# Variants of a minibinder against mouse eIF4E

Target, mouse eukaryotic translation initiation factor 4E (eIF4E): ATVEPETTPTTNPPPAEEEKTESNQEVANPEHYIKHPLQNRWALWFFKNDKSKTWQANLRLISKFDTVEDFWALYNHIQLSSNLMPGCDYSLFKDGIEPMWEDEKNKRGGRWLITLNKQQRRSDLDRFWLETLLCLIGESFDDYSDDVCGAVVNVRAKGDKIAIWTTECENRDAVTHIGRVYKERLGLPPKIVIGYQSHADTATKSGSTTKNRFVV

Starting binder, 89 residues: SKLTKAEKRALLQKAARELLDKLARGKDAAERTEAMKSYLRFLGRDKPTYEELKELRKIFKEFLKDPQNYRWFIRALLYAWKELEEEAQ

The site centered on the target's Val68, Trp72, Leu130, Leu134 and Ile137, bordered by loop residues Ile34 to Gln39, the acidic Glu131, Glu139 and Asp142, and Arg185. The starting binder laid helix 4 across this surface, while helix 3 touched target Ile34.

All structures were computer-generated, and binding effects were predicted from them rather than measured. Every change was made in the binder, with the starting design as the first running best.

## Round 1

The binder with Tyr50→Leu, Lys65→Phe and Leu78→Val was expected to bind far less avidly than the running best, and was dropped. It could not be placed reliably on the target. Binder Leu78 had nestled against target Val68, Leu134 and Ile137, whereas the other two positions made little or no contact. The shorter valine may have underfilled that hydrophobic patch, though it was not tested alone.

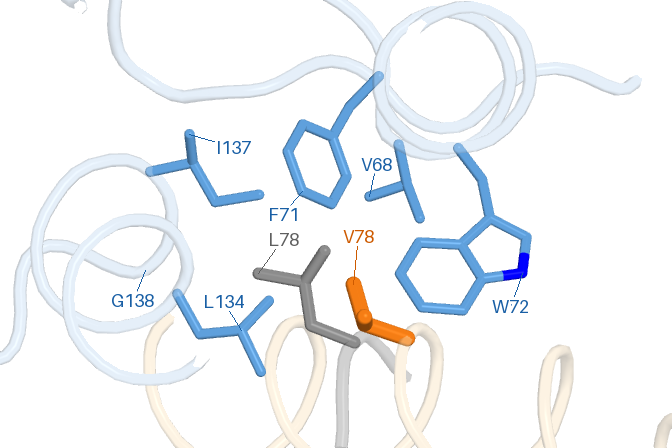
Leu78→Val, with the old side chain in gray, the new in orange, and target residues including Val68, Trp72, Leu134 and Ile137 in blue. Here and below, any dashes link polar atoms that lie close in one sampled model; some don't hold up in repeat predictions, and the text doesn't count them.

## Round 2

With Tyr50→Arg, Lys54→Glu and Tyr70→His introduced, binding was predicted to improve, and this became the running best. Like the tyrosine, binder His70 hydrogen-bonded to the backbone of target Pro37 and rested on target Gln39. Binder Arg50 and Glu54 only grazed target Tyr33 and Ile34, respectively, while binder Arg57 newly settled against that isoleucine. Helix 3 may have sat better, but no single change could be credited.

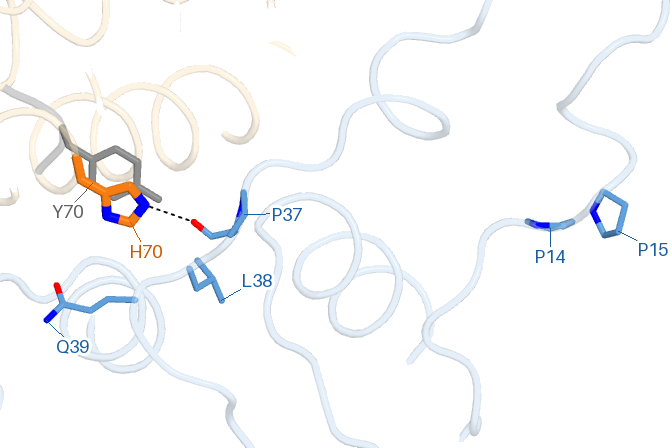
Tyr70→His beside target Pro37, Leu38 and Gln39.

## Round 3

The takeaway for Lys8→Tyr, Thr49→Phe and Leu53→Met was that predicted binding slipped slightly, so none was kept. Neither new aromatic ring found a lasting partner, and binder Met53 lay against target Ile34 as leucine had. Binder Tyr79 stopped packing against target Arg185, and binder Arg75 came near that same positive charge, possibly adding mild repulsion.

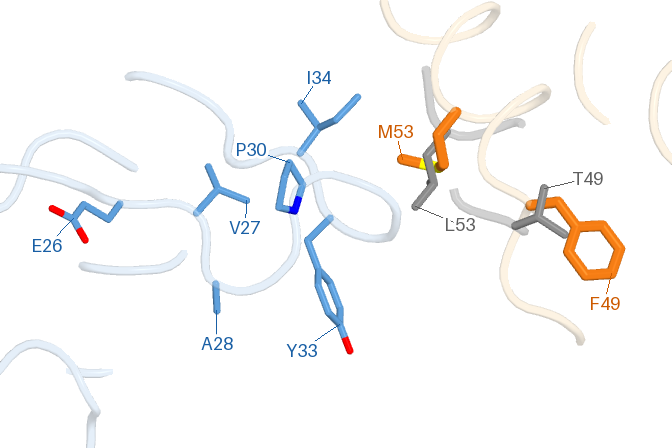
Leu53→Met and Thr49→Phe with target Val27, Pro30, Tyr33 and Ile34.

## Round 4

Versus the running best, the Lys47→Trp, Glu54→Asn and Phe73→Thr variant was predicted to be much the weaker binder, and was discarded. Binder Trp47 gained packing and backbone hydrogen bonds around target Pro14 and His32. However, Thr73 lost the phenylalanine's contact with target His36, and binder His70 and Leu78 came away from target Gln39 and Trp72. Gains at the periphery apparently could not offset a loosened helix 4.

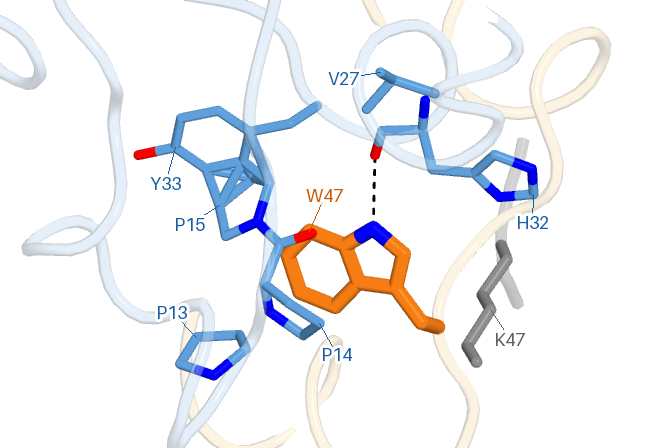
Lys47→Trp with target Pro13, Pro14, Pro15, His32 and Tyr33.

## Round 5

After Thr49→Trp, Glu54→Ile and Arg57→Leu, modelled binding deteriorated, and the running best stood. Binder Leu57 reached target Tyr33 as well as Ile34, but Trp49 and Ile54 made no stable contact, and binder Tyr79 lost its packing against target Arg185. Adding hydrophobic side chains with nothing on the target to cover them may have been unhelpful.

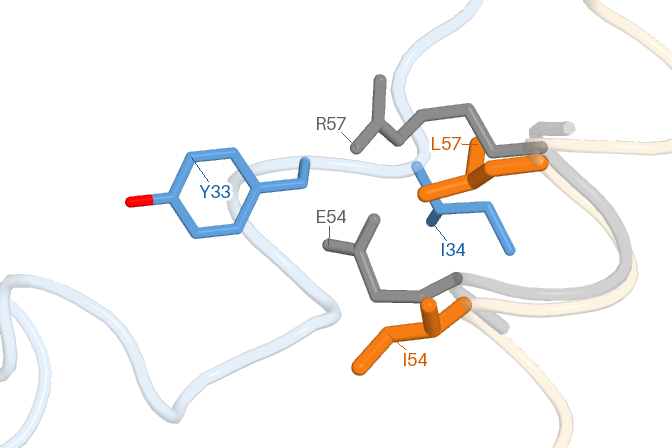
Arg57→Leu and Glu54→Ile with target Tyr33 and Ile34.

## Round 6

The binder with Arg57→Asp, Trp81→Ile and Glu85→Gln was expected to bind more avidly than the running best, and replaced it. Binder Gln85 formed a hydrogen bond to target Asn76, where glutamate had found no partner; an amide can donate such bonds as well as accept them. Ile81 kept only Trp72 of the tryptophan's target contacts, giving up Val68 and Glu69, while Asp57 stayed on target Ile34. The backbone of binder Leu78 also gained a hydrogen bond to target Trp72, so less bulk at position 81 may have let the helix seat better.

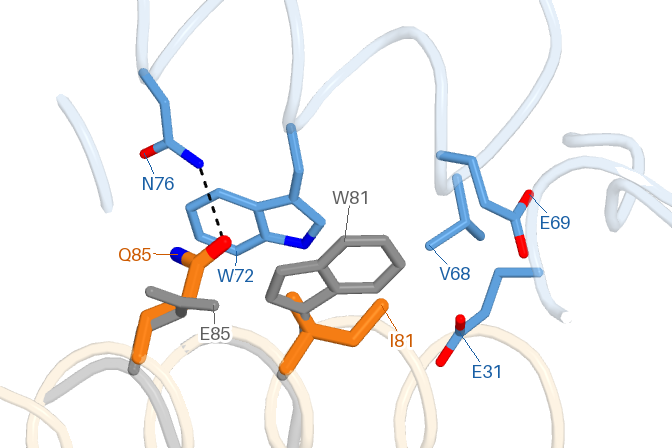
Trp81→Ile and Glu85→Gln with target Val68, Glu69, Trp72 and Asn76.

## Round 7

With Leu40→Lys, Pro48→Glu and Leu78→Phe introduced, binding was predicted to weaken sharply, and the changes were rejected. No dependable bound arrangement emerged. Of the replaced residues, only Leu78 had steadily touched the target. Together with round 1, this suggested a patch that fits leucine better than smaller or larger side chains, although the other changes could have disturbed the binder's fold.

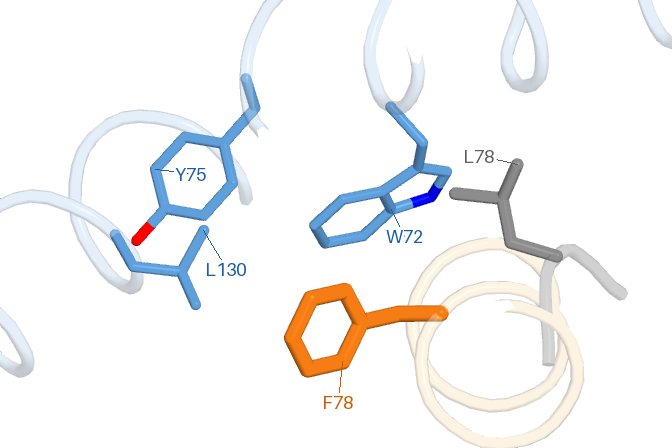
Leu78→Phe, with the old binder laid onto the new pose, near target Trp72, Tyr75 and Leu130.

## Round 8

For Asp28→Thr, Phe60→Ile and Tyr79→Arg, the takeaway was that computed binding deteriorated, leaving the running best in place. Binder Tyr79 had hydrogen-bonded to target Glu131 and Arg185 and leaned on Leu134. Arginine made a salt bridge with target Glu131, but lost the leucine contact and faced the like charge of Arg185. This trade may have contributed, as may binder Ile74 leaving target His36. The other two changed positions stayed off the target.

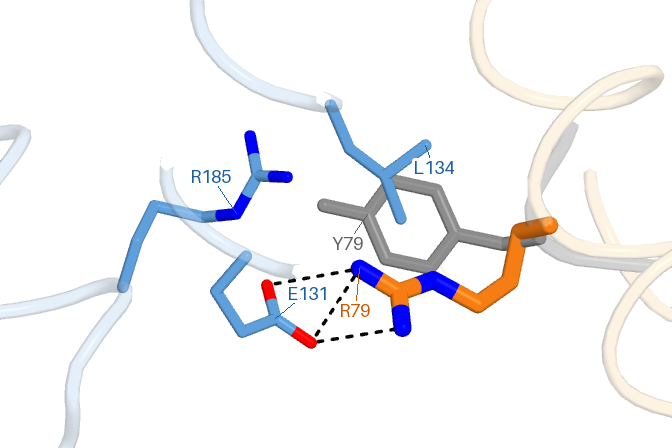
Tyr79→Arg among target Glu131, Leu134 and Arg185.

## Round 9

Against the running best, the Gly44→Ala, Lys47→Glu and Leu53→Tyr variant was predicted to be about as good a binder, and was not adopted. Binder positions 44 and 47 had no steady contact before or after, and Tyr53 met target Tyr33 just as leucine had. The larger ring seemed to add little at this edge.

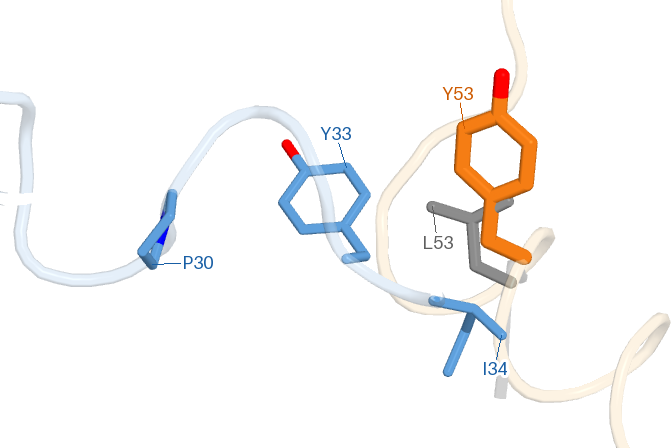
Leu53→Tyr near target Pro30, Tyr33 and Ile34.

## Round 10

After Ala29→Glu, Phe60→Ile and Leu64→Thr, predicted binding improved slightly, and all three were carried forward. Binder Glu29 brushed target Arg185, Ile60 brushed target His36, and Thr64 stayed clear. The larger shifts were indirect: binder Arg71 gained a salt bridge with target Asp143, binder Arg75 reached target Ser140, and binder Ile74 traded target His36 and Val68 for Gly138. A small adjustment of helix 4 toward the acidic loop could explain the gain.

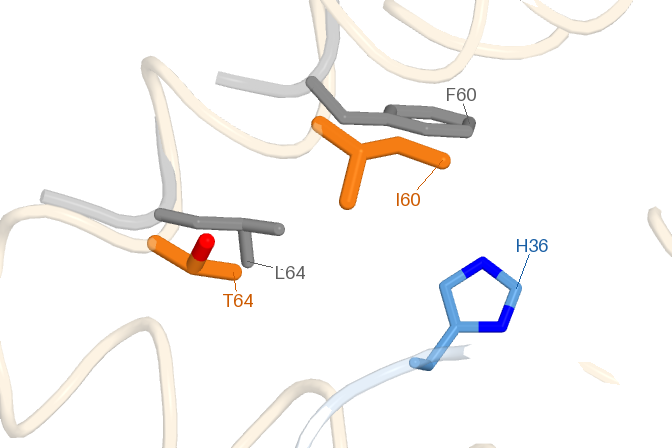
Phe60→Ile and Leu64→Thr with target His36.

## Round 11

The binder with Leu23→Ile, Leu77→Met and Tyr79→Arg was expected to bind about as avidly as the running best, which was retained. Binder Met77 preserved leucine's contacts with target His36 and Val68, and Ile23 lay outside the interface. Arg79 again paired with target Glu131 while sitting near Arg185. With no net cost here, the decline in round 8 could not be pinned on that arginine alone.

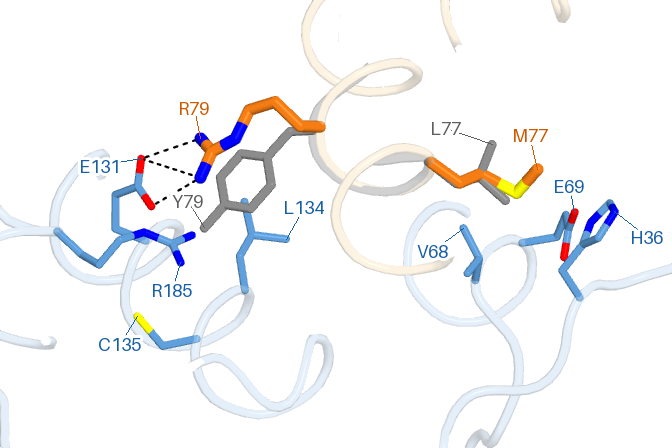
Tyr79→Arg and Leu77→Met with target His36, Val68, Glu131 and Arg185.

## Round 12

With Arg71→Gly, Leu77→Gln and Ile81→Leu introduced, binding was predicted to stay about the same, and the variant was set aside. Glycine gave up salt bridges to target Asp142 and Asp143. Binder Gln77 kept leucine's packing and added hydrogen bonds to target His36 and Glu69, perhaps compensating. Leu81 covered target Trp72 much as isoleucine had.

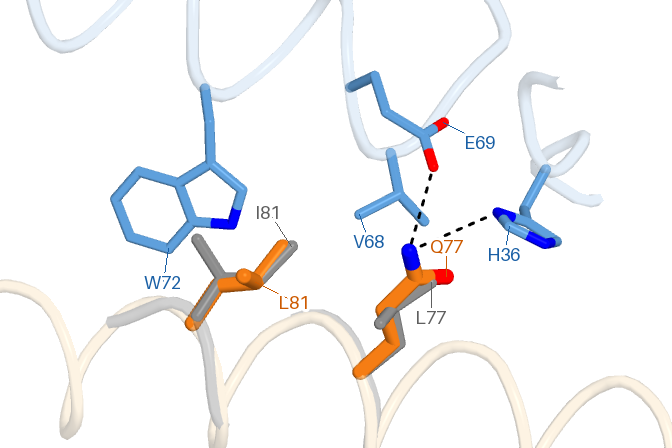
Leu77→Gln and Ile81→Leu with target His36, Val68, Glu69 and Trp72.

## Round 13

The takeaway for Gly44→Ala, Leu53→Tyr and Pro67→Leu was that modelled binding held steady, so the running best remained. Binder Tyr53 rested against target Tyr33 in place of leucine's glancing contacts, Leu67 skimmed target Gln39, and Ala44 found no partner. Binder Arg71 lost its salt bridge to target Asp142. As in round 9, tyrosine at position 53 brought no evident benefit.

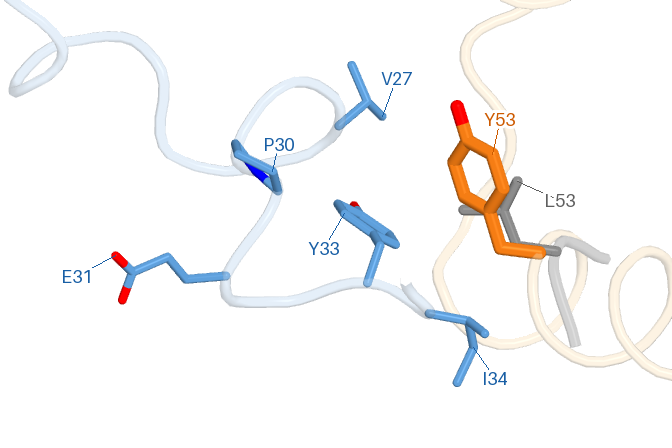
Leu53→Tyr with target Pro30, Glu31, Tyr33 and Ile34.

## Round 14

Versus the running best, the Arg71→Asn, Arg75→Asn and Tyr79→Glu variant was computed to be a comparable binder, and was not kept. The asparagines lost the arginines' salt bridges, but both hydrogen-bonded to the backbone of target Gly138, suggesting that this edge can be held without positive charge. Binder Glu79 mirrored the earlier arginine, pairing with target Arg185 while facing the like charge of Glu131.

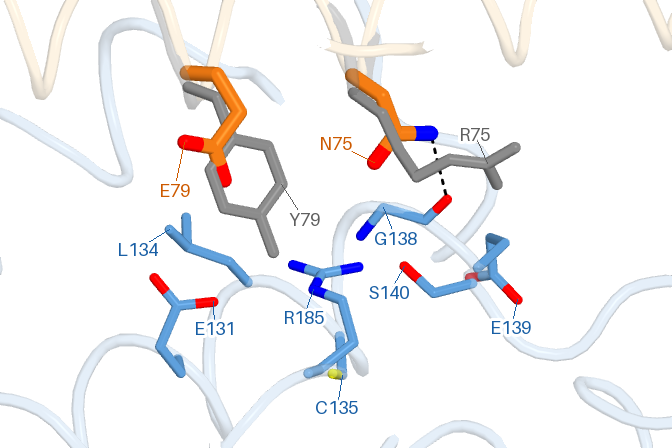
Arg75→Asn and Tyr79→Glu with target Glu131, Gly138, Glu139 and Arg185.

## Round 15

After Pro48→Asn, Arg75→Gln and Leu77→Thr, predicted binding remained comparable, and the running best stood. Binder Gln75 held the backbone of target Gly138 without the salt bridge to Asp142. Thr77 kept target Val68 but lost His36, and position 48 remained marginal. A new salt bridge from binder Glu29 to target Arg185 may have balanced the losses.

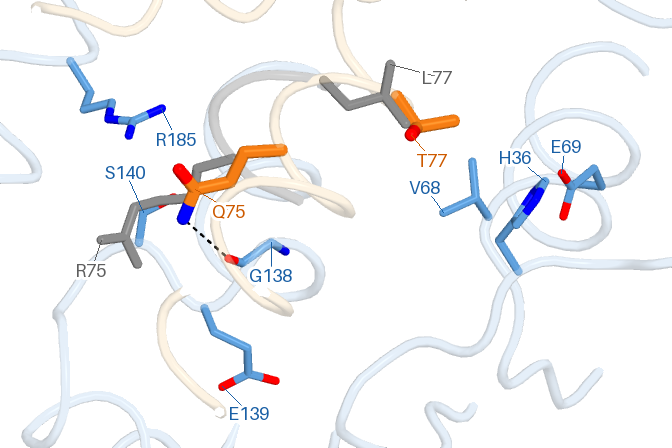
Arg75→Gln and Leu77→Thr with target His36, Val68, Gly138 and Ser140.

## Round 16

The binder with Lys47→Gly, Leu53→Tyr and Gln68→Arg was expected to bind roughly as avidly as the running best, and did not replace it. This time binder Tyr53 lay against target Pro30. Binder Arg68 lost glutamine's faint touch on target Asp142, and Gly47 stayed out of contact. Placing a positive charge near the acidic loop was evidently not enough to form a salt bridge.

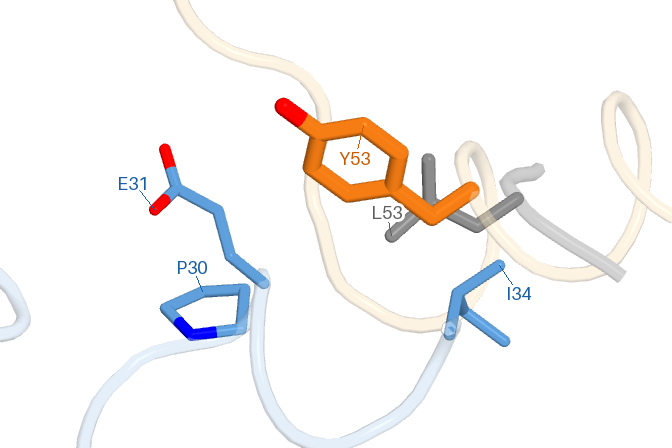
Leu53→Tyr beside target Pro30, Glu31 and Ile34.

## Round 17

With Arg50→Lys, Gln68→Glu and Leu77→Lys introduced, binding was predicted to change little, and none was carried forward. Binder Lys77 still lay on target Val68, now with a hydrogen bond to His36 and a salt bridge to Glu69. Its hydrocarbon stem plausibly stood in for leucine while its charged tip reached polar neighbors. Binder Lys50 added a hydrogen bond to target Tyr33, and binder Glu68 made no lasting contact.

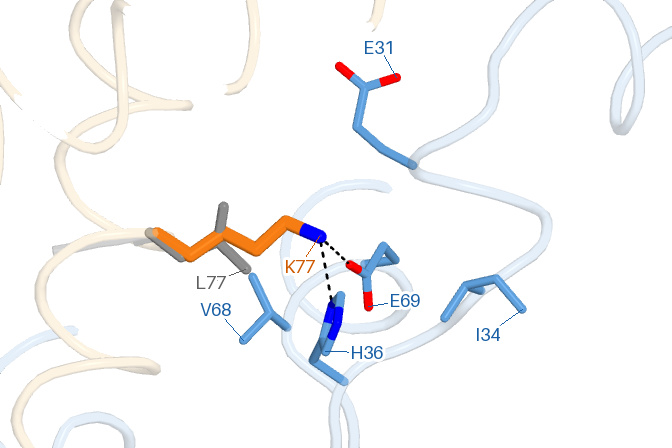
Leu77→Lys among target His36, Val68 and Glu69.

## Round 18

For Leu53→Asn, Ile74→Asn and Lys82→Trp, the takeaway was that computed binding held steady, leaving the running best unchanged. Binder Asn74 exchanged packing against target Leu38 and Gly138 for hydrogen bonds to Gln39 and the Pro37 backbone. Trp82 kept lysine's contacts with target Trp72 and Leu130 and added Leu134, while position 53 stayed peripheral. Losses such as the salt bridge from binder Arg71 to target Asp143 may have cancelled any gain.

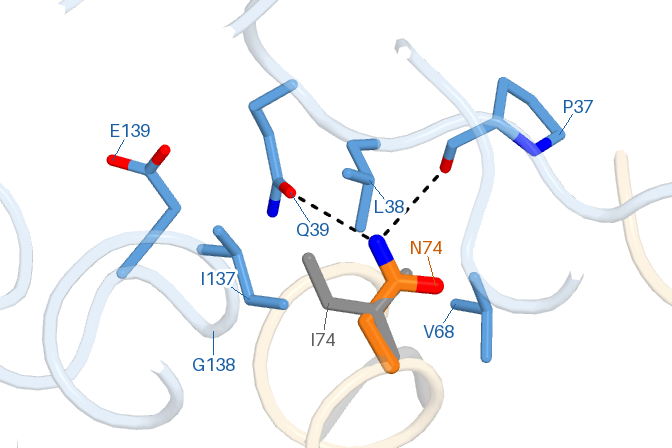
Ile74→Asn with target Pro37, Leu38, Gln39 and Gly138.

## The overall best design

The best design came from round 10: SKLTKAEKRALLQKAARELLDKLARGKDEAERTEAMKSYLRFLGRDKPTREELEELDKIIKEFTKDPQNHRWFIRALLYAIKELQEEAQ

It carried Tyr50→Arg, Lys54→Glu and Tyr70→His from round 2; Arg57→Asp, Trp81→Ile and Glu85→Gln from round 6; and Ala29→Glu, Phe60→Ile and Leu64→Thr from round 10. It was predicted to bind far better than the start, with a confidently modelled interface.

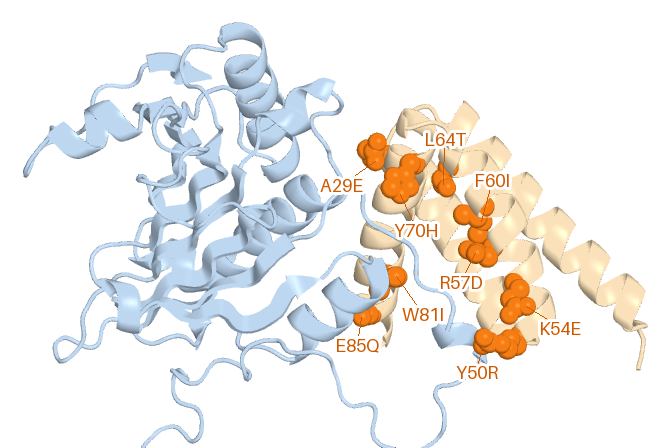
The whole final complex, with the target pale blue, the binder pale orange, and side chains that differ from the start as orange spheres.

## What this target wants from a binder

The predictions favored an interface carried by helix 4, with binder Leu78 against target Val68, Trp72, Leu134 and Ile137, and binder Phe73 against target His36. Every large setback included a change at one of these two positions, though always alongside others. The favored design also placed an aliphatic side chain at binder position 81 on target Trp72, an amide at 85 by target Asn76, and a hydrogen-bonding histidine at 70 by the target's Pro37 backbone. Lysine or tryptophan at binder position 82 covered target Trp72 and Leu130.

The rim was more permissive. Binder position 77 accepted varied side chains that still touched target Val68, and position 75 accepted arginine or amides that bonded to the target's Gly138 backbone. Position 74 could either pack or hydrogen-bond, and the salt bridges from 71 appeared replaceable. Tyrosine at 79 bonded to both target Glu131 and Arg185, whereas a charge there attracted one and faced repulsion from the other.

The predictions argued against resizing binder Leu78, shrinking Phe73, or relying on large hydrophobic residues at binder loop positions 47 and 49.